# Side-chain replacements in a minibinder against 30S ribosomal protein S1

The target was 30S ribosomal protein S1.

Target sequence: MRVTGFDGADVLVRLLDGEGDAETGRIPRHEASMRRTEHPSELFEVGQELDAEEIGRWRGGRLHLSARACESPALRSFLLGFVPGQVVAGTVAAVQNFGVFVHVDGEPDGRCTGFIRVPDLTWGHIGHPSEVVEAGRPITAEVIVVDTRSGQVTLFLKRAPKARC

Starting binder sequence: SPMEAAYNRMRSIFGDDIDDFLDQLPNEEQFERLIDKFMRAFGVDRETAEEAFEELREFFKRQ

Structure prediction before any mutation:
Amino acid sequence: MRVTGFDGADVLVRLLDGEGDAETGRIPRHEASMRRTEHPSELFEVGQELDAEEIGRWRGGRLHLSARACESPALRSFLLGFVPGQVVAGTVAAVQNFGVFVHVDGEPDGRCTGFIRVPDLTWGHIGHPSEVVEAGRPITAEVIVVDTRSGQVTLFLKRAPKARC
Amino acid sequence: SPMEAAYNRMRSIFGDDIDDFLDQLPNEEQFERLIDKFMRAFGVDRETAEEAFEELREFFKRQ
């Protein structure tokens, strides 16, 4: 698709693969790039071609898209290789009070693609994720959802953590 | 980095609101909506959500 302009911080685009009908779409500011910028005009020029993933249609039928979902072909290809229910291996990257970040085996260099929500760490209730895992720990987990827009997979830790023998 | 991953997950949840909150402190109404969304998205209690948001703001202030 091709950039046609900006509306505030939104990027306006025209779809190139239409049958002579120039459908327009909108890339919200938060969907322009994985990187934070003050304005998307720092990243895009009018007339520039780019790849984007359809998010959906909002009220009024306006097409909304994500450019960040396509910004890194290597990351996108890695993520799209997963299916929900698949068991994957990784290493705990960080333990936060709101969740656990995981380096999923095979992820592109410099990425952190795995995330486990607090309720998904064990079947029971816990006070803090450090009760179950610690940074550097090898784990296996089940893919719940693949999210090309955030660049991550949401994981469910199996009933028991990987054994600590 | 994990904090960059957290930021991009937050952008999926909050949309443009997260970037506005990083630029300016939210008012009480904005803050309550942000914390409520955080609690629901991450499955955590209010105290955890408030602490996590404060940590994210501190991290990105260094940018």
């Amino acid at each position: 698709m091709r950039v046609t302009g900006f509306d505030g911080a939104d990027v306006l685009v025209r779809l190139l693969d239409g049958e002579g009908d120039a459908e327009t779409g909108r890339i919200p500011r938060h969907e322009a790039s994985m990187r934070r910028t003050e304005h998307p005009s720092e990243l895009f020029e009018v007339g520039q071609e780019l790849d984007a993933e359809e998010i959906g249609r909002w009220r009024g039928g306006r097409l909304h898209l994500s450019a960040r979902a396509c910004e890194s072909p290597a990351l996108r290809s890695f993520l799209l290789g997963f299916v929900p229910g698949q068991v994957v291996a990784g290493t705990v990257a960080a333990v936060q009070n709101f969740g656990v970040f995981v380096h999923v085996d095979g992820e592109p260099d410099g990425r952190c693609t795995g995330f486990i929500r607090v309720p998904d760490l064990t079947w029971g209730h816990i006070g803090h994720p450090s009760e179950v895992v610690e940074a550097g720990r090898p784990i296996t987990a089940e893919v719940i959802v693949v999210d090309t827009r955030s660049g991550q997979v949401t994981l469910f830790l199996k009933r028991a953590p990987k054994a600590r023998c | 980095s994990p904090m960059e991953a957290a930021y991009n997950r937050m952008r999926s949840i909050f949309g443009d609101d997260i970037d506005d909150f990083l630029d300016q402190l939210p008012n009480e109404e904005q803050f309550e909506r942000l914390i409520d969304k955080f609690m629901r998205a991450f499955g955590v209690d209010r105290e955890t959500a408030e602490e996590a948001f404060e940590e994210l703001r501190e991290f990105f202030k260094r940018q």

All structures and binding changes were computed predictions, not laboratory measurements.

## Step 1. Positions 2, 5 and 12

The binder received isoleucine in place of Pro2, proline in place of Ala5 and threonine in place of Ser12. On the target, Pro2 had touched Ala94 and Phe101, Ala5 had contacted Phe101 and Gln152, and Ser12 had hydrogen-bonded to Arg68. The predicted consequence was strengthened binding, and this became the best design so far.

Those contacts persisted, while Ile2 also reached target Gln96, and Thr12 and the binder's Asn8 backbone hydrogen-bonded to target Ser150. The first helix may have fitted more closely, though no single replacement could be credited.

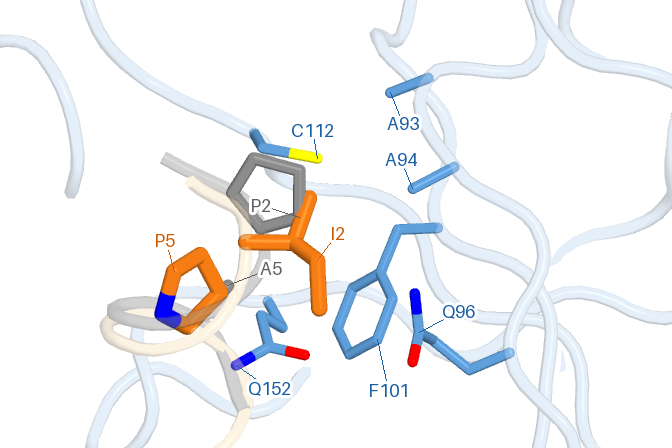
Isoleucine and proline in place of binder Pro2 and Ala5 near target Ala94, Gln96 and Phe101, with old side chains gray, new ones orange and target residues blue. Here and below, any dashes link polar atoms that lie close in one sampled model; the text counts only contacts that most of the models share.

## Step 2. Position 9

Isoleucine was tried in place of Arg9, which lay against target Phe115 and hydrogen-bonded to Gln152 and Thr154. Predicted binding remained comparable, and the replacement was not kept.

Ile9 rested on target Phe101, Phe115 and Gln152. Added nonpolar contact may have offset the hydrogen bonds lost here and nearby.

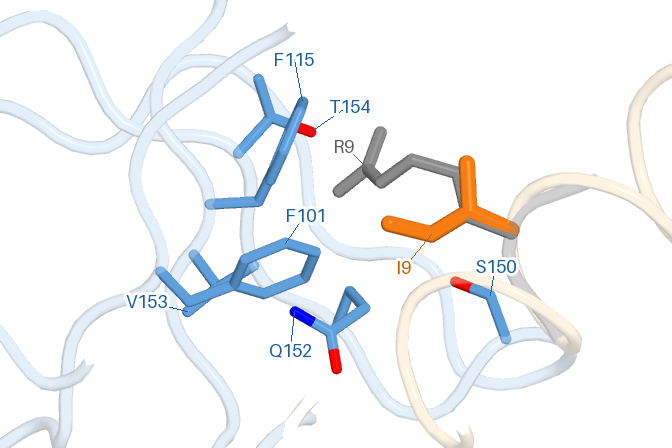
Isoleucine in place of binder Arg9, with target Phe101, Phe115, Gln152 and Thr154.

## Step 3. Position 38

The third helix received isoleucine in place of Phe38, whose ring met target Phe98. The computed binding call was a loss, so Phe38 stayed.

Ile38 had no lasting target contact, although binder Met3 and Ala6 now touched Phe98. The shorter, branched side chain probably lacked the ring's reach.

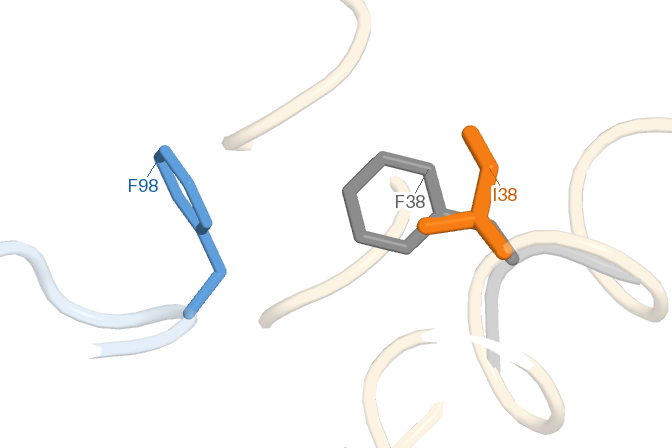
Isoleucine in place of binder Phe38, with target Phe98.

## Step 4. Position 5

This step put serine in place of Pro5, which sat against target Phe101 and hydrogen-bonded through its backbone to Gln152. As a result, predicted affinity decreased, and Pro5 was retained.

Ser5 kept both contacts and bonded to the backbone of target Cys112, but binder Ile2 left target Gln96. Proline's rigid, nonpolar ring may have better suited a helix start lying on an aromatic surface.

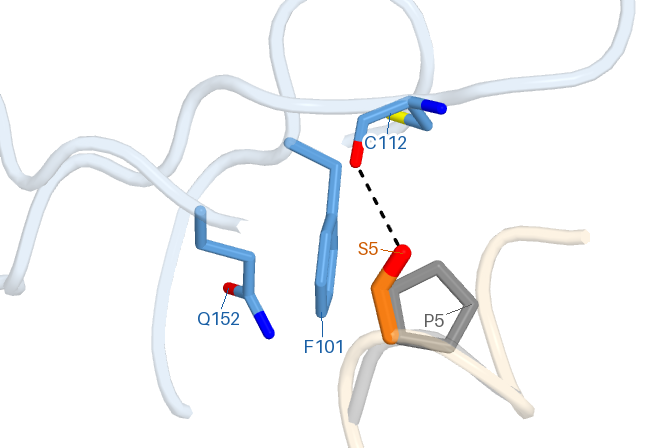
Serine in place of binder Pro5, with target Phe101, Cys112 and Gln152.

## Step 5. Position 48

The fourth helix received valine in place of Thr48, which touched target Asn97. The modelled consequence was preserved binding, and the best design so far was unchanged.

Val48 touched target Asn97 and Phe98. Because valine resembles threonine in shape, the result suggested that the hydroxyl was dispensable.

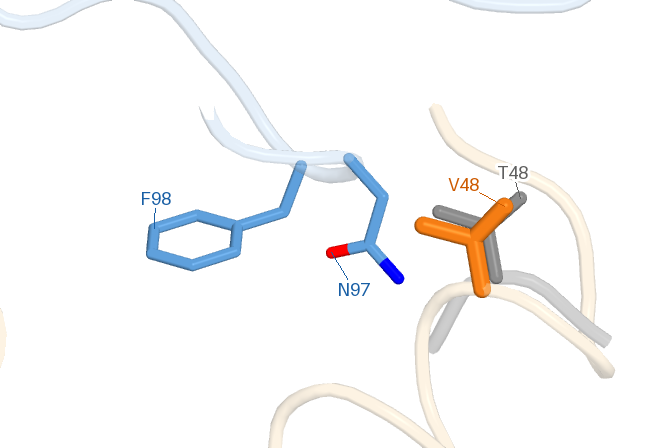
Valine in place of binder Thr48, with target Asn97 and Phe98.

## Step 6. Position 41

Valine was tried in place of Ala41, a third-helix residue that grazed target Arg117. Predicted binding improved, and the replacement was carried forward.

The Val41 backbone hydrogen-bonded to Arg117. Farther away, binder Asp19 and Asp23 engaged target Arg29 and binder Leu22 met target Arg36, while some first-helix hydrogen bonds lapsed. The benefit may have come indirectly, from a shift in how the binder sat.

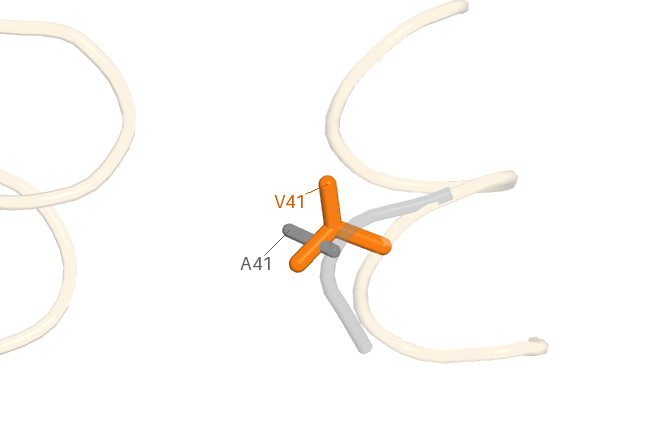
Valine in place of binder Ala41, with no target residue near enough to be drawn.

## Step 7. Position 7

The first helix received glutamate in place of Tyr7, which lay against target Arg36. The computed binding call was a large loss, and Tyr7 stayed.

Glu7 scarcely reached Arg36, and binder Asn8 and Arg11 lost hydrogen bonds. The broad ring apparently supported the arginine in a way that an opposite charge alone could not.

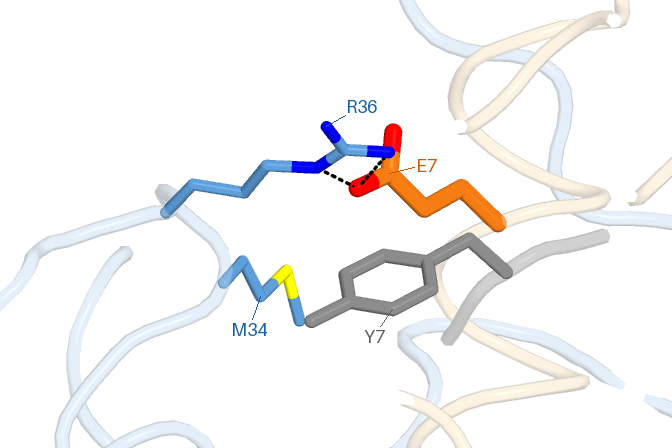
Glutamate in place of binder Tyr7, with target Met34 and Arg36.

## Step 8. Positions 19, 23 and 60

This step combined glycine in place of Asp19, serine in place of Asp23 and aspartate in place of Phe60. Both original aspartates had contacted target Arg29 and formed salt bridges with Arg36, which Phe60 also touched. As a result of these replacements, predicted affinity decreased sharply, and none was kept.

Gly19 and Ser23 disengaged, while Asp60 paired with Arg36. That new salt bridge seemingly could not replace the second helix's acidic patch, although the individual effects were not separated.

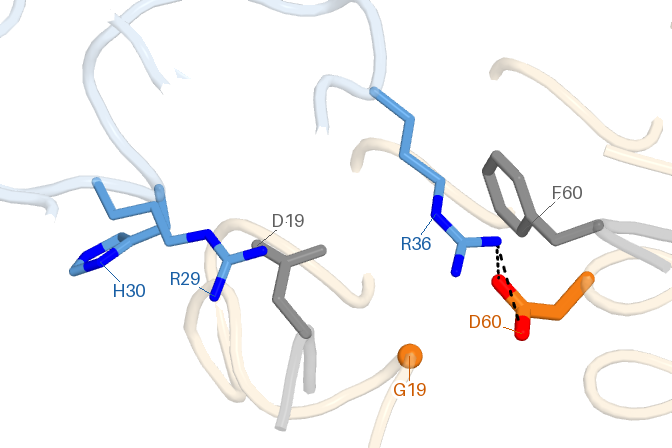
Glycine and aspartate in place of binder Asp19 and Phe60, with target Arg29, His30 and Arg36.

## Step 9. Position 38

Glycine was tried in place of Phe38, a packing partner of target Phe98. The predicted consequence was greatly weakened binding, so Phe38 remained.

Gly38 made no stable target contact. Losing the ring probably left a gap, and glycine may also have loosened the helix.

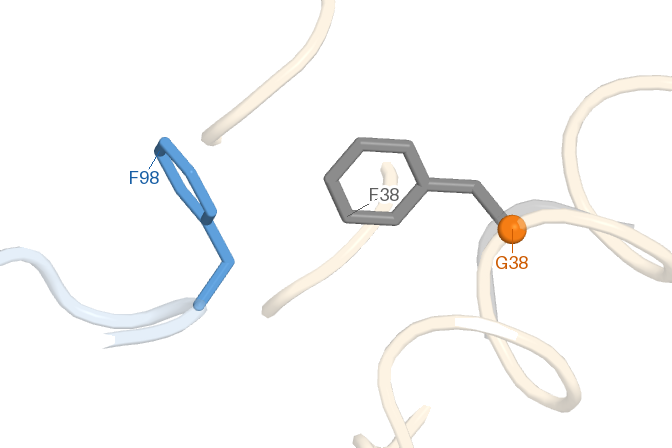
Glycine in place of binder Phe38, with target Phe98.

## Step 10. Positions 6, 11 and 51

The binder received glycine in place of Ala6, tyrosine in place of Arg11 and aspartate in place of Glu51. On the target, Ala6 had touched Phe101, Arg11 had hydrogen-bonded to the backbone of Arg29, His30 and Ser33, and Glu51 had bonded to Asn97. Predicted binding deteriorated markedly, and the set was dropped.

Tyr11 lay against target His30 and Arg36 without those backbone bonds, while Gly6 and Asp51 only brushed their partners. Any of these losses could have contributed.

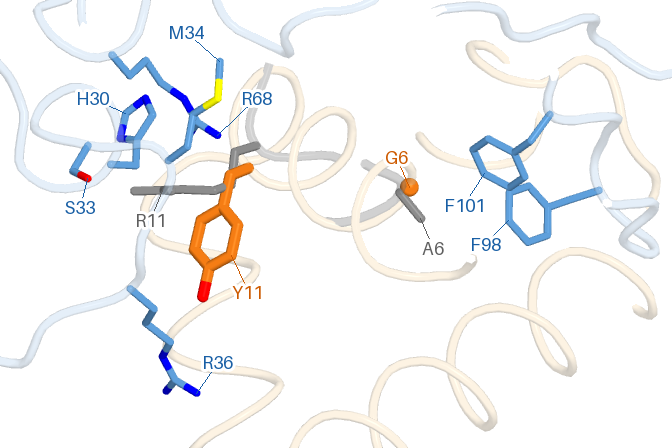
Tyrosine and glycine in place of binder Arg11 and Ala6, with target His30, Ser33, Arg36 and Phe101.

## Step 11. Position 19

Glycine was tested alone in place of Asp19, which touched target Arg29 and formed a salt bridge with Arg36. The computed binding call was a large loss, and Asp19 stayed.

Gly19 lost both contacts, and binder Asn8, Arg11 and Asp16 bonded differently. This replacement was thus damaging without its companions from step 8, probably through lost charge pairing, greater helix flexibility or both.

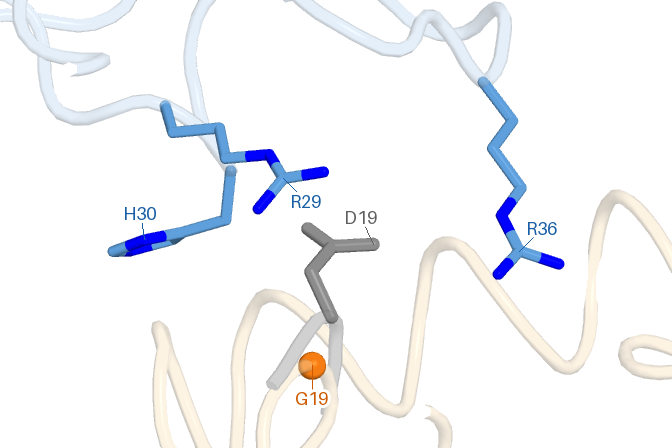
Glycine in place of binder Asp19, with target Arg29, His30 and Arg36.

## Step 12. Position 38

This step put histidine in place of Phe38, next to target Phe98. As a result, predicted affinity decreased steeply, and the replacement was discarded.

His38 only skimmed Phe98, and binder Pro5 and Arg9 lost contacts with target Gln152. Together with isoleucine and glycine, this smaller, more polar ring pointed to a need for a large hydrophobic aromatic.

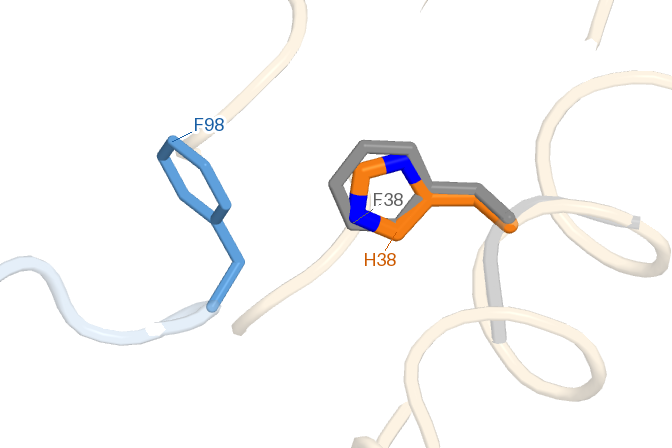
Histidine in place of binder Phe38, with target Phe98.

## Step 13. Position 11

Asparagine was tried in place of Arg11, which bonded to the target backbone at Arg29, His30 and Ser33. The modelled consequence was greatly weakened binding, so Arg11 was retained.

Asn11 bonded to target Arg68 instead, and binder Asn8 lost bonds to target Met34 and Arg68. Like tyrosine, asparagine apparently could not mimic arginine's long side chain tipped with hydrogen-bond donors.

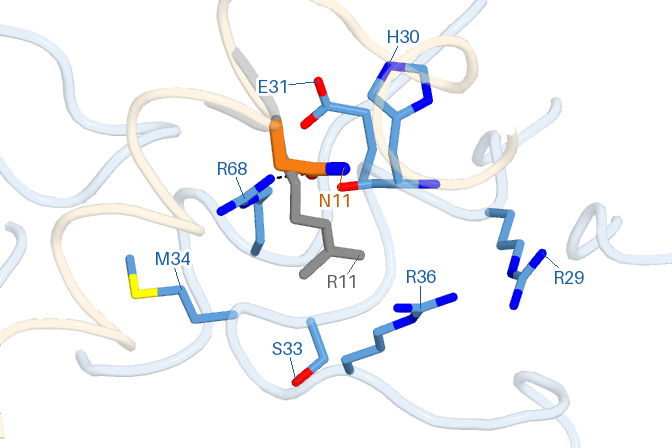
Asparagine in place of binder Arg11, with target Arg29, His30, Ser33 and Arg68.

## Step 14. Positions 41, 43 and 55

The binder received leucine in place of Val41, serine in place of Gly43 and asparagine in place of Glu55. The Val41 backbone had bonded to target Arg117, while Gly43 and Glu55 had grazed target Pro119 and Gln96, respectively. Predicted binding deteriorated, and the best design so far stood.

Ser43 settled against Pro119, but Leu41 lost the backbone bond, Asn55 had no lasting contact and binder Val44 left target Val118. The binder loop may have shifted, though the responsible replacement was unclear.

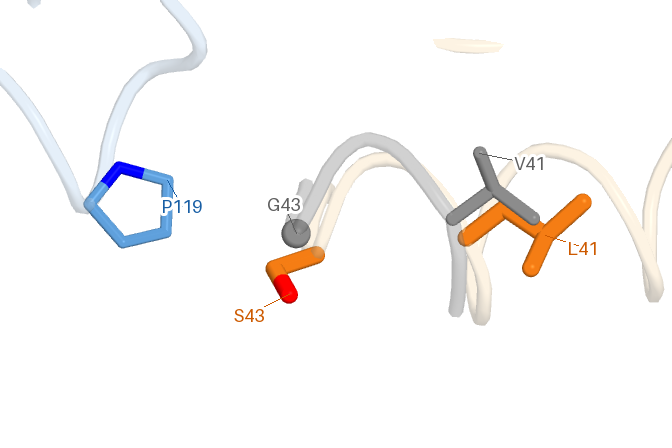
Leucine and serine in place of binder Val41 and Gly43, with target Pro119.

## Step 15. Positions 11, 38 and 42

This step combined methionine in place of Arg11, tyrosine in place of Phe38 and isoleucine in place of Phe42. Arg11 had held the target backbone around His30, both phenylalanines had touched target Phe98, and Phe42 had also met target Phe115. The computed binding call was a large loss, and none was kept.

The binder could not be placed reliably, so no new contacts could be assigned. Disturbing polar and aromatic anchors together was a plausible cause.

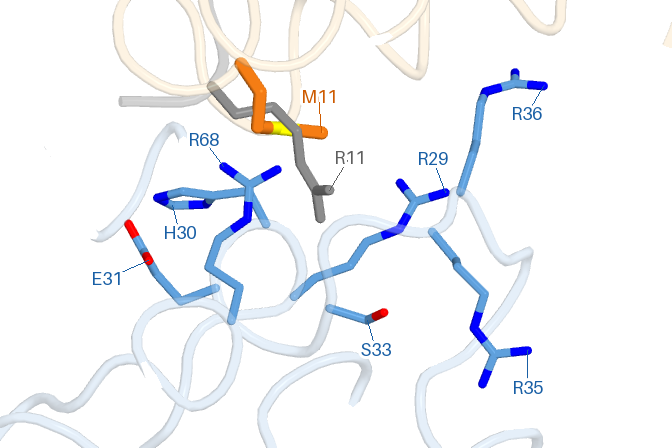
Methionine in place of binder Arg11, with target Arg29, His30 and Ser33.

## Step 16. Position 15

Threonine was tried in place of Gly15, a loop residue that brushed target His30. As a result, predicted affinity decreased, and Gly15 stayed.

Thr15 leaned on His30, but binder Asp16 lost its packing and a hydrogen bond with that histidine. The added side chain may have displaced its neighbor or strained a turn suited to glycine.

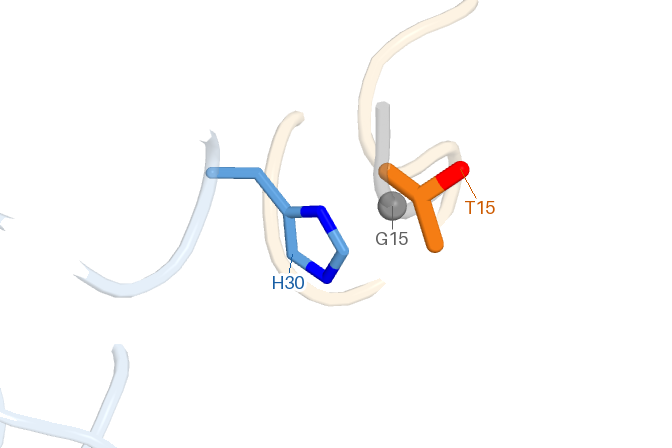
Threonine in place of binder Gly15, with target His30.

## Step 17. Positions 6, 23 and 55

The binder received glycine in place of Ala6, glutamate in place of Asp23 and aspartate in place of Glu55. On the target, Ala6 had touched Phe101, Asp23 had paired with Arg29 and Arg36, and Glu55 had grazed Gln96. The predicted consequence was greatly weakened binding, and the set was dropped.

Glu23 kept the salt bridges, but Gly6 hardly reached Phe101, Asp55 lacked stable contact and first-helix hydrogen bonds rearranged. Gly6, shared with step 10, was a possible cause but had not been isolated.

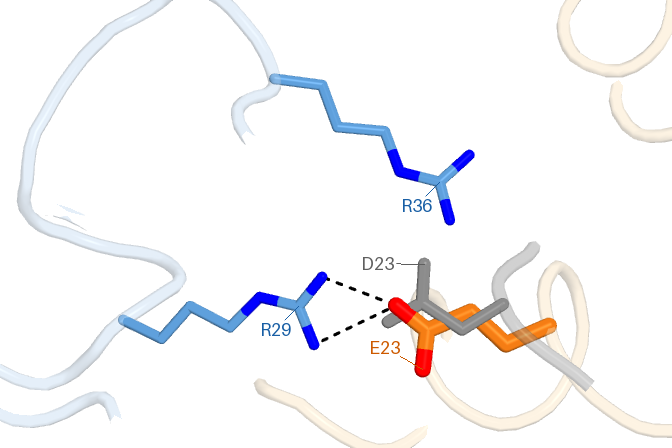
Glutamate in place of binder Asp23, with target Arg29 and Arg36.

## Step 18. Position 4

The first helix received methionine in place of Glu4, which had no lasting target contact. Predicted binding improved, and the replacement was kept.

Met4 only brushed target Met34, Arg35 and Arg36. Such faint contacts did not explain the gain.

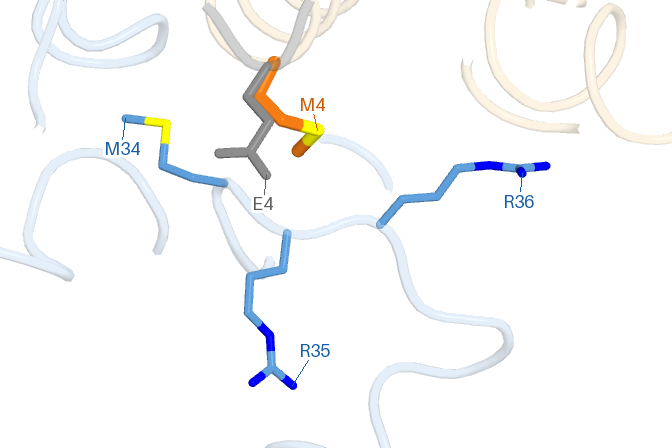
Methionine in place of binder Glu4, with target Met34, Arg35 and Arg36.

## Final design and target preferences

The design from step 18 was the best overall. It carried Ile2, Met4, Pro5, Thr12 and Val41, had a confidently modelled interface and was predicted to bind far better than the starting design.

Final binder sequence: SIMMPAYNRMRTIFGDDIDDFLDQLPNEEQFERLIDKFMRVFGVDRETAEEAFEELREFFKRQ

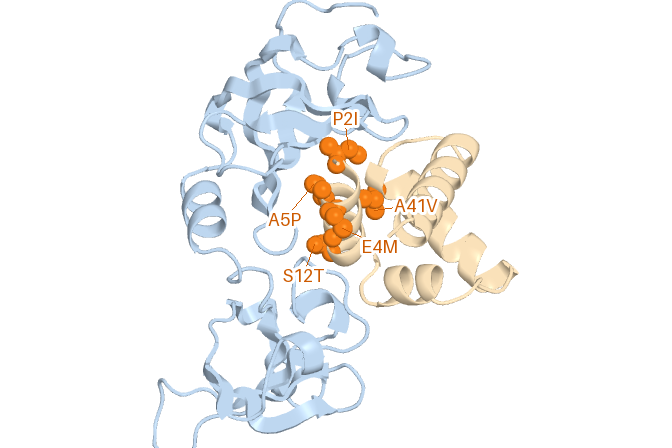
The final complex, with the target pale blue, the binder pale orange and side chains that differ from the start as orange spheres.

The predictions favored nonpolar cover for the target's aromatic surface: binder Phe38 against target Phe98, and binder Ile2, Pro5 and Ala6 against target Phe101. Binder Phe42 spanned target Phe98 and Phe115 but was never varied alone. Along the target stretch from Arg29 to Arg36, they favored a binder with arginine at 11 for backbone hydrogen bonds, tyrosine at 7 for packing, and an acidic residue at 19, and probably 23, for salt bridges.

Valine at binder position 41 and methionine at 4 helped for less obvious reasons, while positions 9 and 48 tolerated isoleucine and valine, respectively. The predictions disfavored glycine at helical contact positions, smaller or more polar residues at 38, serine at 5, threonine at loop position 15, and trading away Tyr7 or Arg11.